# Mutations in a nanobody designed against a plasmid stabilization system protein

The target was a plasmid stabilization system protein from Bacteroidota.

Target sequence: MAQYNILILQTAEIELQEAYEWYEKRKTGLGNRFIAEISGCLNSVADNPYKFAQRYGRVFRFAPLPVFPFVVAYRTMEEKRIIHVVSIFHTSRNPKKFYT

Starting nanobody, numbered sequentially along the chain: EVQLVESGGGLVQPGGSLTLSCAASGSTFIFFSMAWYRQAPGKKRELVAGITLFGRTKYMDSVKGRFTISRDNAKNSVYLQMNSLRAEDTAVYYCTASRSSNLGDIDSAYWGQGTLVTVSS

Predicted structure:
């Protein structure tokens, strides 16, 4: 069963690194738990990028983490079967840039 | 920025074993797919073994059953256990890290400086 390939865009990489460091400052090991949830989420998205509905957006889909208050924003480049992870953001932030 | 430092290379007799290590610094490497490439003199670099950011592995056919890739995210390290070494395994081995889950995608990869493995009777 072929997964889609994941490409984490540089903006999302920076956001991931910042969130990881923030959680590690709060408690050693908490950042690792955050990353484990990110990895599980991305693996799920890679298996089925349409699993998370885009009822409110046209291009981007949003996959929430189960425990941490973050959302993975991604889009699928179906022709090449590549998923671009474009942002990782806190659920309290305004996602206005994705709804135009 | 990610920096990758390989270690564990050396001279070994055929049938012997080596463990290569690659330590990452400068960024959290768990977001990266990690791989080992090798380059023998006069040959192109070739993928030896890779492990995606999800933990899935891939091996070139000639090393299956002899080499094992593993990662320890807590230590920001990836390892290549090489057993039953042969003369044709002689090469410089490079560690790579990529933001892509496609192990063949070297365009977005960070590269180490390499560690020499020599298998000689």
């Amino acid at each position: 069963m072929a997964q889609y390939n994941i490409l984490i865009l540089q903006t999302a990489e920076i956001e991931l690194q910042e969130a990881y460091e923030w959680y590690e400052k709060r408690k050693t090991g908490l950042g690792n738990r955050f990353i484990a949830e990110i990895s599980g989420c991305l693996n799920s998205v890679a298996d089925n990028p349409y699993k998370f509905a885009q009822r409110y957006g046209r291009v981007f889909r949003f996959a929430p983490l189960p425990v941490f208050p973050f959302v993975v924003a991604y889009r699928t480049m179906e022709e090449k079967r590549i998923i671009h992870v474009v942002s990782i953001f806190h659920t309290s932030r305004n996602p206005k840039k994705f709804y135009t | 920025e990610v920096q990758l430092v390989e270690s564990g290379g050396g001279l070994v007799q055929p049938g012997g074993s080596l463990t290569l290590s690659c330590a990452a610094s400068g960024s959290t490497f768990i977001f990266f797919s990690m791989a080992w490439y090798r380059q023998a003199p006069g040959k192109k670099r070739e993928l030896v073994a890779g492990i995606t950011l999800f933990g899935r592995t891939k091996y070139m056919d000639s090393v299956k059953g002899r080499f094992t890739i593993s990662r320890d995210n807590a230590k920001n390290s990836v390892y290549l256990q090489m057993n039953s070494l042969r003369a044709e395994d002689t090469a410089v081995y490079y560690c790579t890290a990529s933001r892509s889950s496609n192990l063949g995608d070297i365009d977005s990869a960070y590269w180490g400086q390499g560690t020499l493995v020599t298998v000689s009777s």

All structures and outcomes described here were computed predictions, not measurements of binding.

## Trial 1: Phe54Ile

Phe54Ile, in CDR2, was predicted to stabilize the complex, and the variant became the incumbent, the best design so far. Phe54 had packed against target Ile6, Leu42, Asn43 and Ala46. Isoleucine kept only Leu42 and Asn43 but added a backbone hydrogen bond to Asn43. Binder Leu53 now reached target Ile6, while binder Arg56 and Ser101 gained hydrogen bonds to target Asn43 and Asn5, respectively. Removing the bulky ring may have let the surrounding residues settle closer.

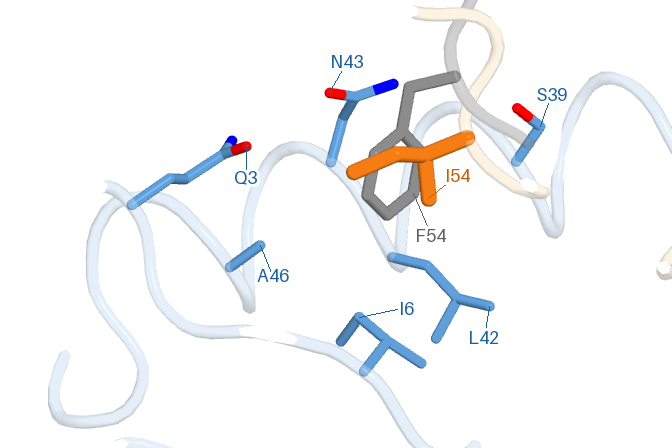
Phe54Ile near target Ile6, Leu42, Asn43 and Ala46, with the old side chain gray, the new one orange and target residues blue. The close-ups each come from a single predicted structure, whose polar contacts are dashed; a bond that most other predictions lack is treated as absent in the text.

## Trial 2: Arg99Lys

Arg99Lys, in CDR3, was predicted to destabilize the complex severely. Arginine had paired backbone to backbone with target Ile8, packed against Ile8, Gln10 and Glu13, and formed a salt bridge with Glu13. The lysine variant could not be placed reliably on the target. Since the positive charge was conserved, the reach or flat guanidinium group of arginine probably mattered.

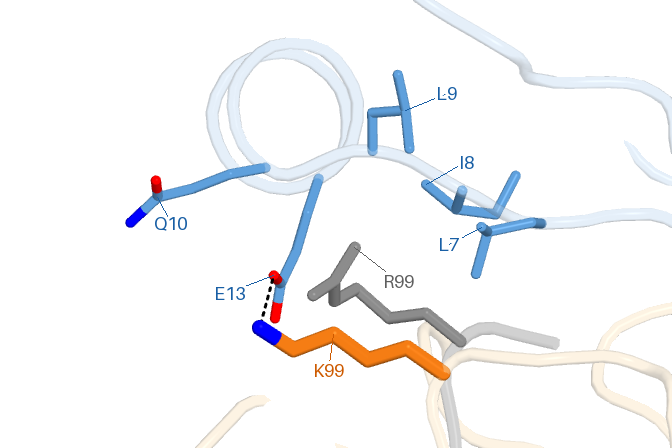
Arg99Lys beside target Ile8, Gln10 and Glu13.

## Trial 3: Arg56Glu and Ser101Asn

Together, Arg56Glu in CDR2 and Ser101Asn in CDR3 were predicted to destabilize the complex. Arg56 had hydrogen-bonded to target Gln3 and Asn43 and formed a salt bridge with Asp47; glutamate only grazed the first two and carried the same charge as the third. Asn101 preserved the backbone pairing with target Ile6 but replaced a hydrogen bond to Asn5 with packing. Lost polar contacts may explain the result, although neither mutation was isolated.

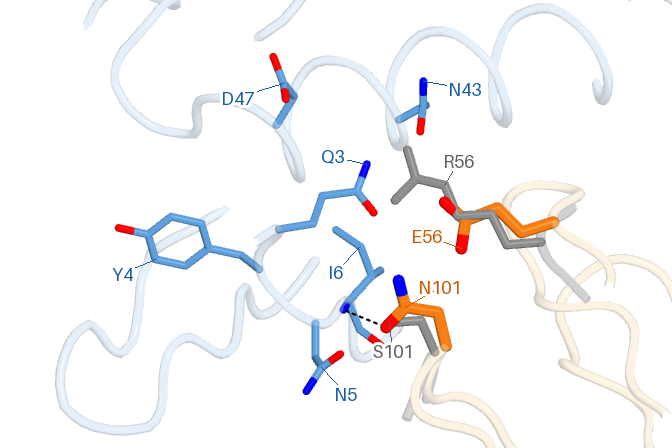
Arg56Glu and Ser101Asn with target Gln3, Asn5, Ile6, Asn43 and Asp47.

## Trial 4: Phe31His

The prediction for Phe31His, in CDR1, was a less stable complex. Phenylalanine had rested on Leu16, Gln17 and Ile35 in the target's helices, whereas histidine retained only Leu16. Binder Arg56 also lost its hydrogen bond to target Asn43. A smaller, more polar ring appeared to suit this largely hydrophobic patch less well.

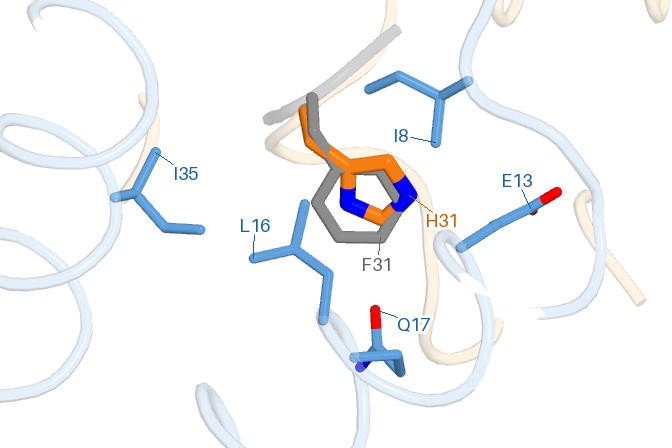
Phe31His near target Leu16, Gln17 and Ile35.

## Trial 5: Phe31His and Leu103Ile

Combining Phe31His with Leu103Ile in CDR3 was predicted to destabilize the complex greatly. No dependable binding arrangement emerged. The setback exceeded that of Phe31His alone, yet binder Leu103 had made no consistent target contact. An indirect effect on loop shape was possible, but the contacts did not explain the difference.

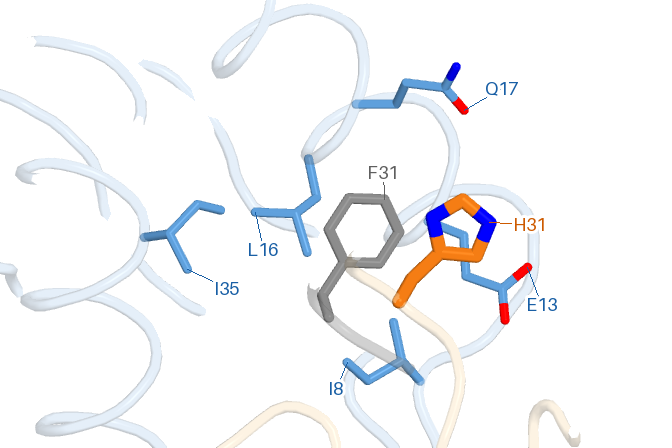
Phe31His with target Ile8, Glu13, Leu16, Gln17 and Ile35.

## Trial 6: Leu53Met

Strong destabilization was predicted for Leu53Met in CDR2. Leucine had packed against Ile6 and Ile8 on a target strand, and with methionine the nanobody's placement became uncertain. Both side chains are hydrophobic, so the site seemed to depend on leucine's particular length and branching.

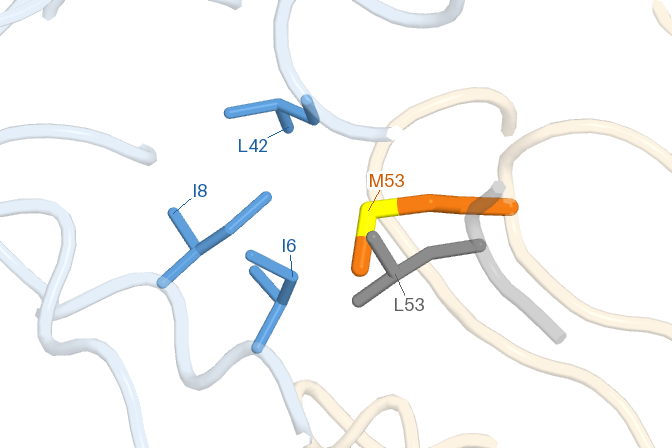
Leu53Met, laid onto the earlier design's pose, near target Ile6, Ile8 and Leu42.

## Trial 7: Ser100Tyr

Ser100Tyr, in CDR3, left predicted stability essentially unchanged and was not retained. Serine had only brushed target Ile6 and Leu7, while tyrosine packed against Asn5, Leu7 and Ile82. Binder Ser101 and Asn102 also gained backbone hydrogen bonds to target Asn5. Losses elsewhere may have offset these gains: binder Thr28 gave up a backbone hydrogen bond to target Gln17 and packing on Tyr20, and binder Arg56 lost its hydrogen bond to target Asn43.

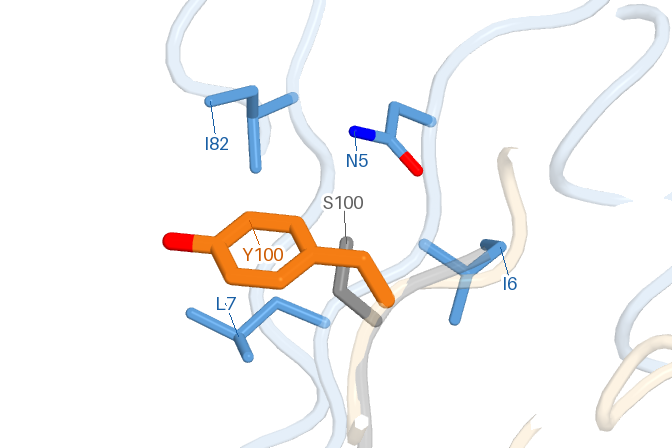
Ser100Tyr beside target Asn5, Ile6, Leu7 and Ile82.

## Trial 8: Ser101Ala

Ser101Ala was predicted to destabilize the complex sharply. Serine had hydrogen-bonded to target Asn5, packed on Ile6 and paired with the Ile6 backbone. Alanine can in principle make the same backbone pairing, yet the variant had no convincing position on the target. This suggested a role for the serine hydroxyl, either at the interface or in shaping CDR3.

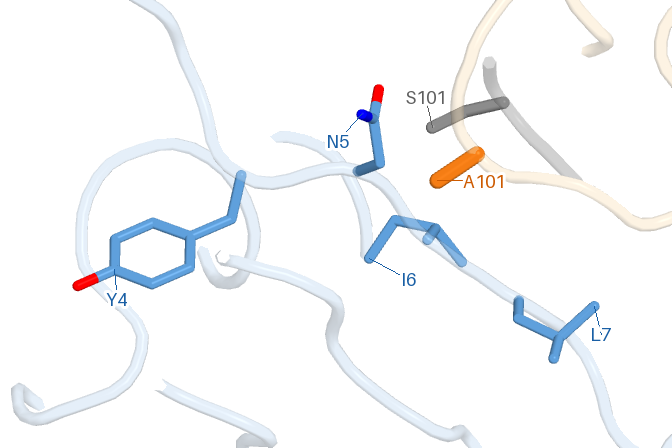
Ser101Ala, laid onto the earlier design's pose, near target Tyr4, Asn5, Ile6 and Leu7.

## Trial 9: Ser27Gln and Ile54Met

Ser27Gln in CDR1 and Ile54Met in CDR2 were jointly predicted to stabilize the complex, and both entered the incumbent. Ser27 had scarcely reached target Glu13 and Gln17, whereas the longer glutamine hydrogen-bonded to Glu13. Met54 kept isoleucine's contacts with target Leu42 and Asn43, including the backbone hydrogen bond, and added Ile6 and Ala46, perhaps because its flexible chain could fit between strand and helix.

Binder Phe31 gained packing on target Ile38, although binder Thr28 lost target Tyr20 and binder Ser101 lost its hydrogen bond to target Asn5. The benefit could not be assigned to either mutation alone.

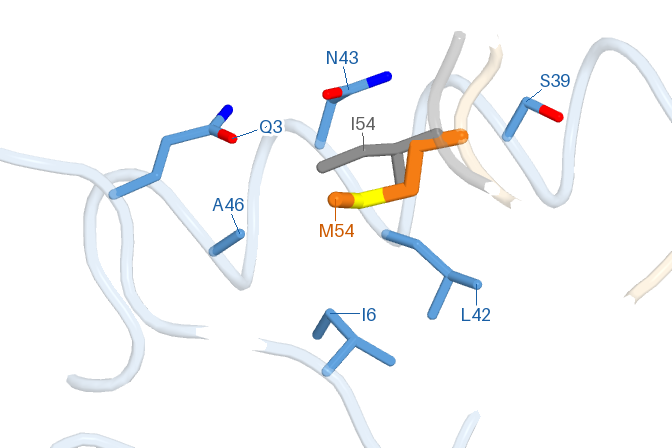
Ile54Met among target Ile6, Leu42, Asn43 and Ala46.

## Trial 10: Thr28Lys

With Thr28Lys in CDR1, the complex was predicted to be more stable, and the mutation was carried forward. Threonine had made only glancing contact with target Gln17 and Glu21; lysine packed against Gln17. Its longer chain probably reached the helix more easily. The nearby target Glu21 might also have favored a positive charge, but no salt bridge was seen.

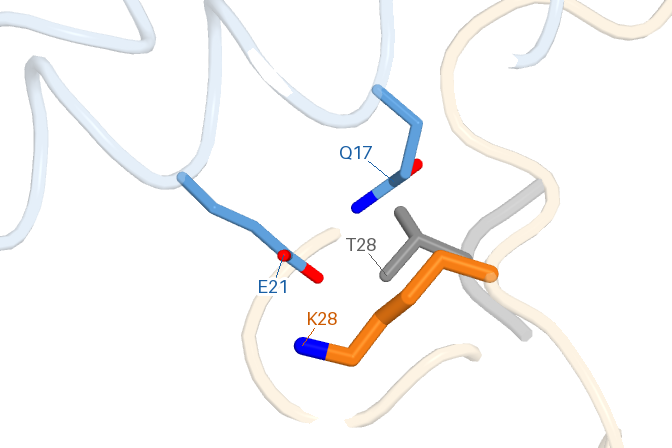
Thr28Lys beside target Gln17 and Glu21.

## Trial 11: Ser101Ala

Ser101Ala, applied to the updated incumbent, was again predicted to destabilize the complex severely, leaving its geometry unresolved. In this background serine still packed on target Ile6 and bonded to its backbone, but already lacked the hydrogen bond to Asn5. Loss of that particular bond was therefore unlikely to explain the intolerance of alanine.

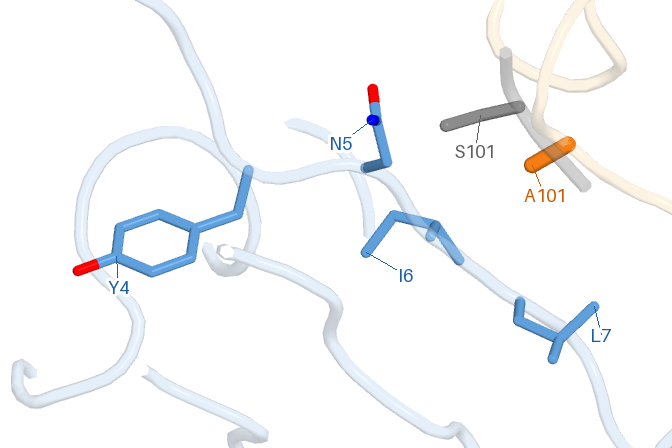
Ser101Ala with target Tyr4, Asn5, Ile6 and Leu7.

## Trial 12: Met54Leu and Arg56Leu

The CDR2 pair Met54Leu and Arg56Leu brought a large predicted destabilization. Met54 had packed against target Ile6, Leu42 and Asn43, while Arg56 by now only skimmed target Gln3 and Asn43. The double variant could not be positioned with confidence. Branching at position 54, lost polarity at position 56, or both could have been responsible.

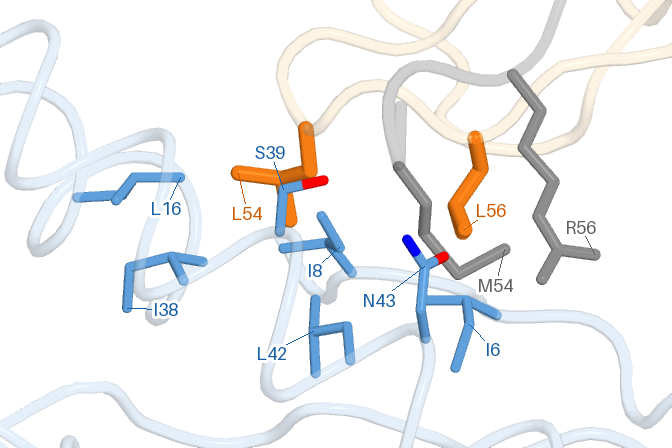
Met54Leu and Arg56Leu with target Ile6, Ile8, Ser39, Leu42 and Asn43.

## Trial 13: Ser100Asp and Ser101His

Ser100Asp and Ser101His, adjacent in CDR3, were predicted to destabilize the complex greatly. Asp100 made only marginal contact with target Ile6. His101 retained the packing and backbone pairing with that residue but lost serine's additional hydrogen bond to its backbone. Farther away, binder Leu53 lost target Ile6 and Ile8, and binder Phe31 lost target Ile38. The pair thus appeared to disturb hydrophobic packing in both other loops.

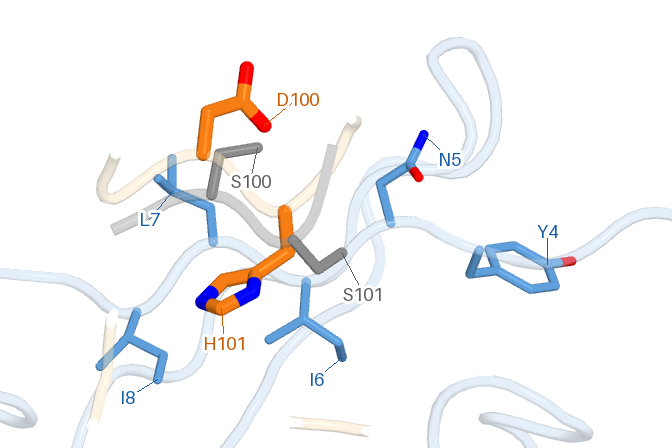
Ser100Asp and Ser101His along target Asn5, Ile6, Leu7 and Ile8.

## Trial 14: Leu53Val

Leu53Val was predicted to destabilize the complex. Valine still packed against target Ile6 and Ile8, while packing on target Gln17 passed from binder Lys28 to binder Phe31. These contacts offered no clear explanation. The shorter side chain may have filled the site less completely, consistent with the shape preference suggested by Leu53Met.

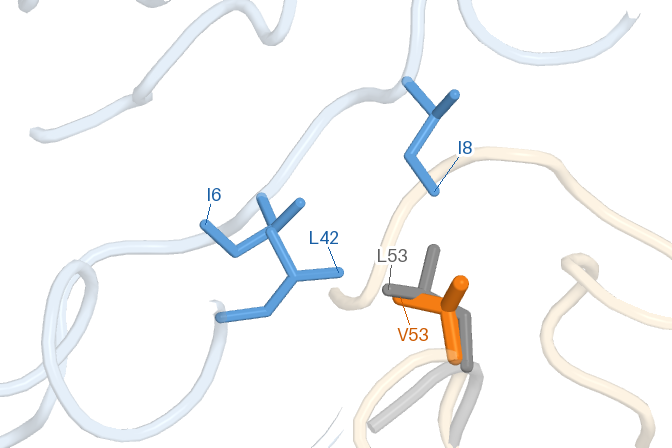
Leu53Val near target Ile6, Ile8 and Leu42.

## Trial 15: Met54Trp

A far less stable complex was predicted for Met54Trp. Tryptophan kept methionine's packing partners, added target Ala46 and hydrogen-bonded to Gln3, but lost the backbone hydrogen bond to Asn43. Binder Phe31 exchanged target Phe34 and Ile38 for Gln17, which binder Lys28 no longer packed against. The large ring may have shifted the nanobody enough to outweigh the new contacts, which included a salt bridge between binder Arg99 and target Glu13.

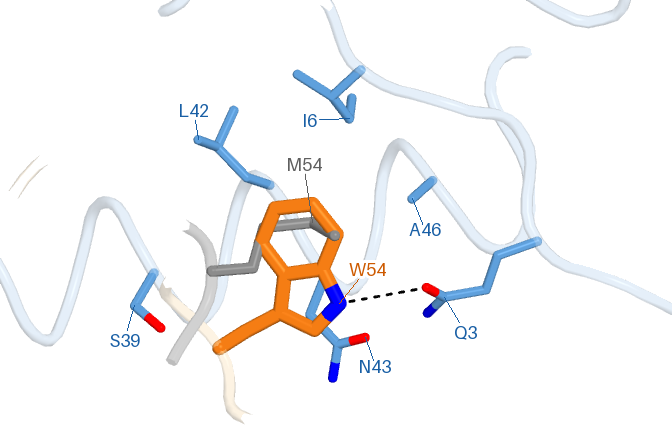
Met54Trp among target Gln3, Ile6, Leu42, Asn43 and Ala46.

## Trial 16: Ser100Asp

On its own, Ser100Asp was predicted to destabilize the complex strongly. Serine had lain lightly against target Ile6 and Leu7, and the aspartate variant yielded no reliable arrangement. Because the much larger tyrosine had been tolerated, a negative charge beside this hydrophobic stretch was a likelier cause than size. Aspartate alone could thus have accounted for the outcome of trial 13, leaving the effect of Ser101His uncertain.

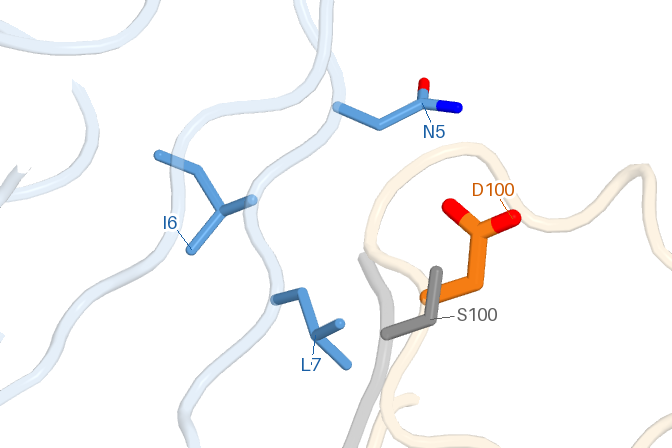
Ser100Asp beside target Asn5, Ile6 and Leu7.

## Trial 17: Arg56Tyr

Arg56Tyr made no appreciable difference to predicted stability, so the incumbent stood. Where arginine had only skimmed target Gln3 and Asn43, tyrosine hydrogen-bonded to both and packed on Asn43. Binder Phe31 also gained target Gln17. Why these additions brought no benefit was not evident from the contacts.

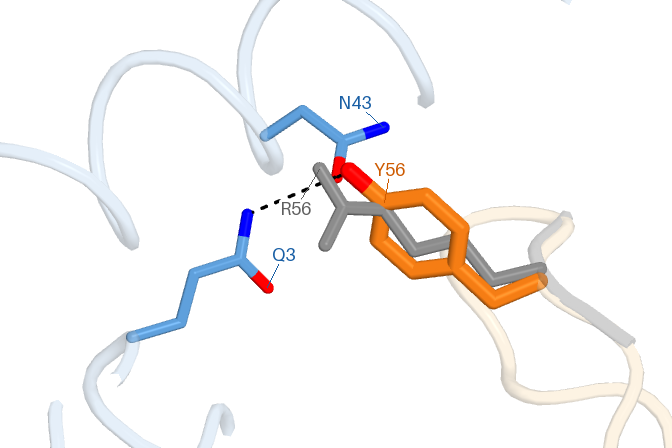
Arg56Tyr near target Gln3 and Asn43.

## Trial 18: Phe31Tyr and Phe32Tyr

Phe31Tyr and Phe32Tyr, both in CDR1, were predicted to destabilize the complex. Phe31 had sat among target Leu16, Tyr20, Phe34, Ile35 and Ile38. Tyr31 kept only Leu16 from that group, instead packing on target Glu13 and Gln17 and hydrogen-bonding to Gln17. Tyr32 retained its packing on target Glu13 and added a hydrogen bond, and binder Arg99 gained a salt bridge to the same residue. As with Phe31His, a more polar ring seemed ill suited to the hydrophobic patch, though the two mutations were not separated.

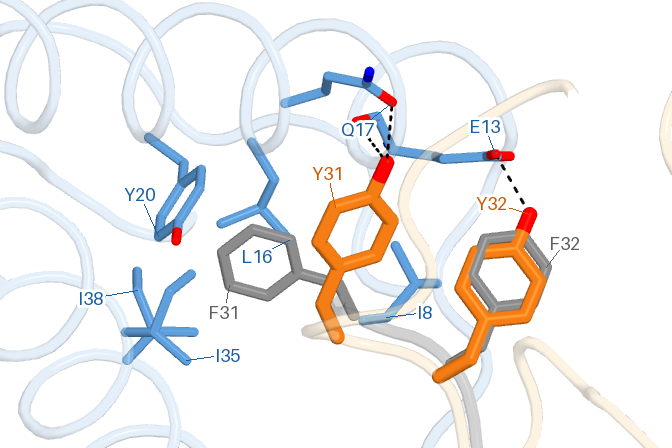
Phe31Tyr and Phe32Tyr with target Glu13, Leu16, Gln17, Tyr20, Ile35 and Ile38.

## The design with Ser27Gln, Thr28Lys and Phe54Met

The best design overall was the incumbent from trial 10, carrying Ser27Gln, Thr28Lys and Phe54Met, the last reached through isoleucine. Its complex was predicted to be far more stable than the starting one, with moderate confidence in the modelled interface.

Final sequence: EVQLVESGGGLVQPGGSLTLSCAASGQKFIFFSMAWYRQAPGKKRELVAGITLMGRTKYMDSVKGRFTISRDNAKNSVYLQMNSLRAEDTAVYYCTASRSSNLGDIDSAYWGQGTLVTVSS

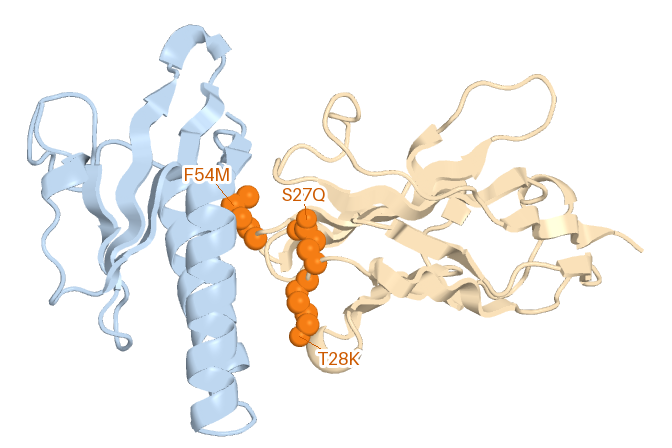
The whole final complex, with the target pale blue, the binder pale orange and side chains that differ from the start as orange spheres.

## What the predictions favored

The predictions favored a binder whose CDR3 paired with the target's strand, through Arg99 against target Ile8 and Ser101 against target Ile6. Even the conservative replacements Arg99Lys and Ser101Ala were strongly disfavored.

Hydrophobic side chains carried much of the remaining interface. Binder position 31 suited phenylalanine against the target's helices, alongside Ile30 on target Tyr20 and Ile35. Position 53 suited leucine over methionine or valine. At position 54, the favored designs had a nonaromatic hydrophobic residue, isoleucine or methionine, with a backbone hydrogen bond to target Asn43. In CDR1, long polar side chains reached target Gln17 and Glu13: Lys28 helped on its own, while Gln27 was tested only together with Met54.

The changes to avoid were polar rings at binder position 31, tryptophan at 54 and aspartate at 100, along with the pairs Arg56Glu with Ser101Asn and Met54Leu with Arg56Leu. Tyrosine was tolerated at 56 and 100, but its extra contacts brought no predicted gain in stability.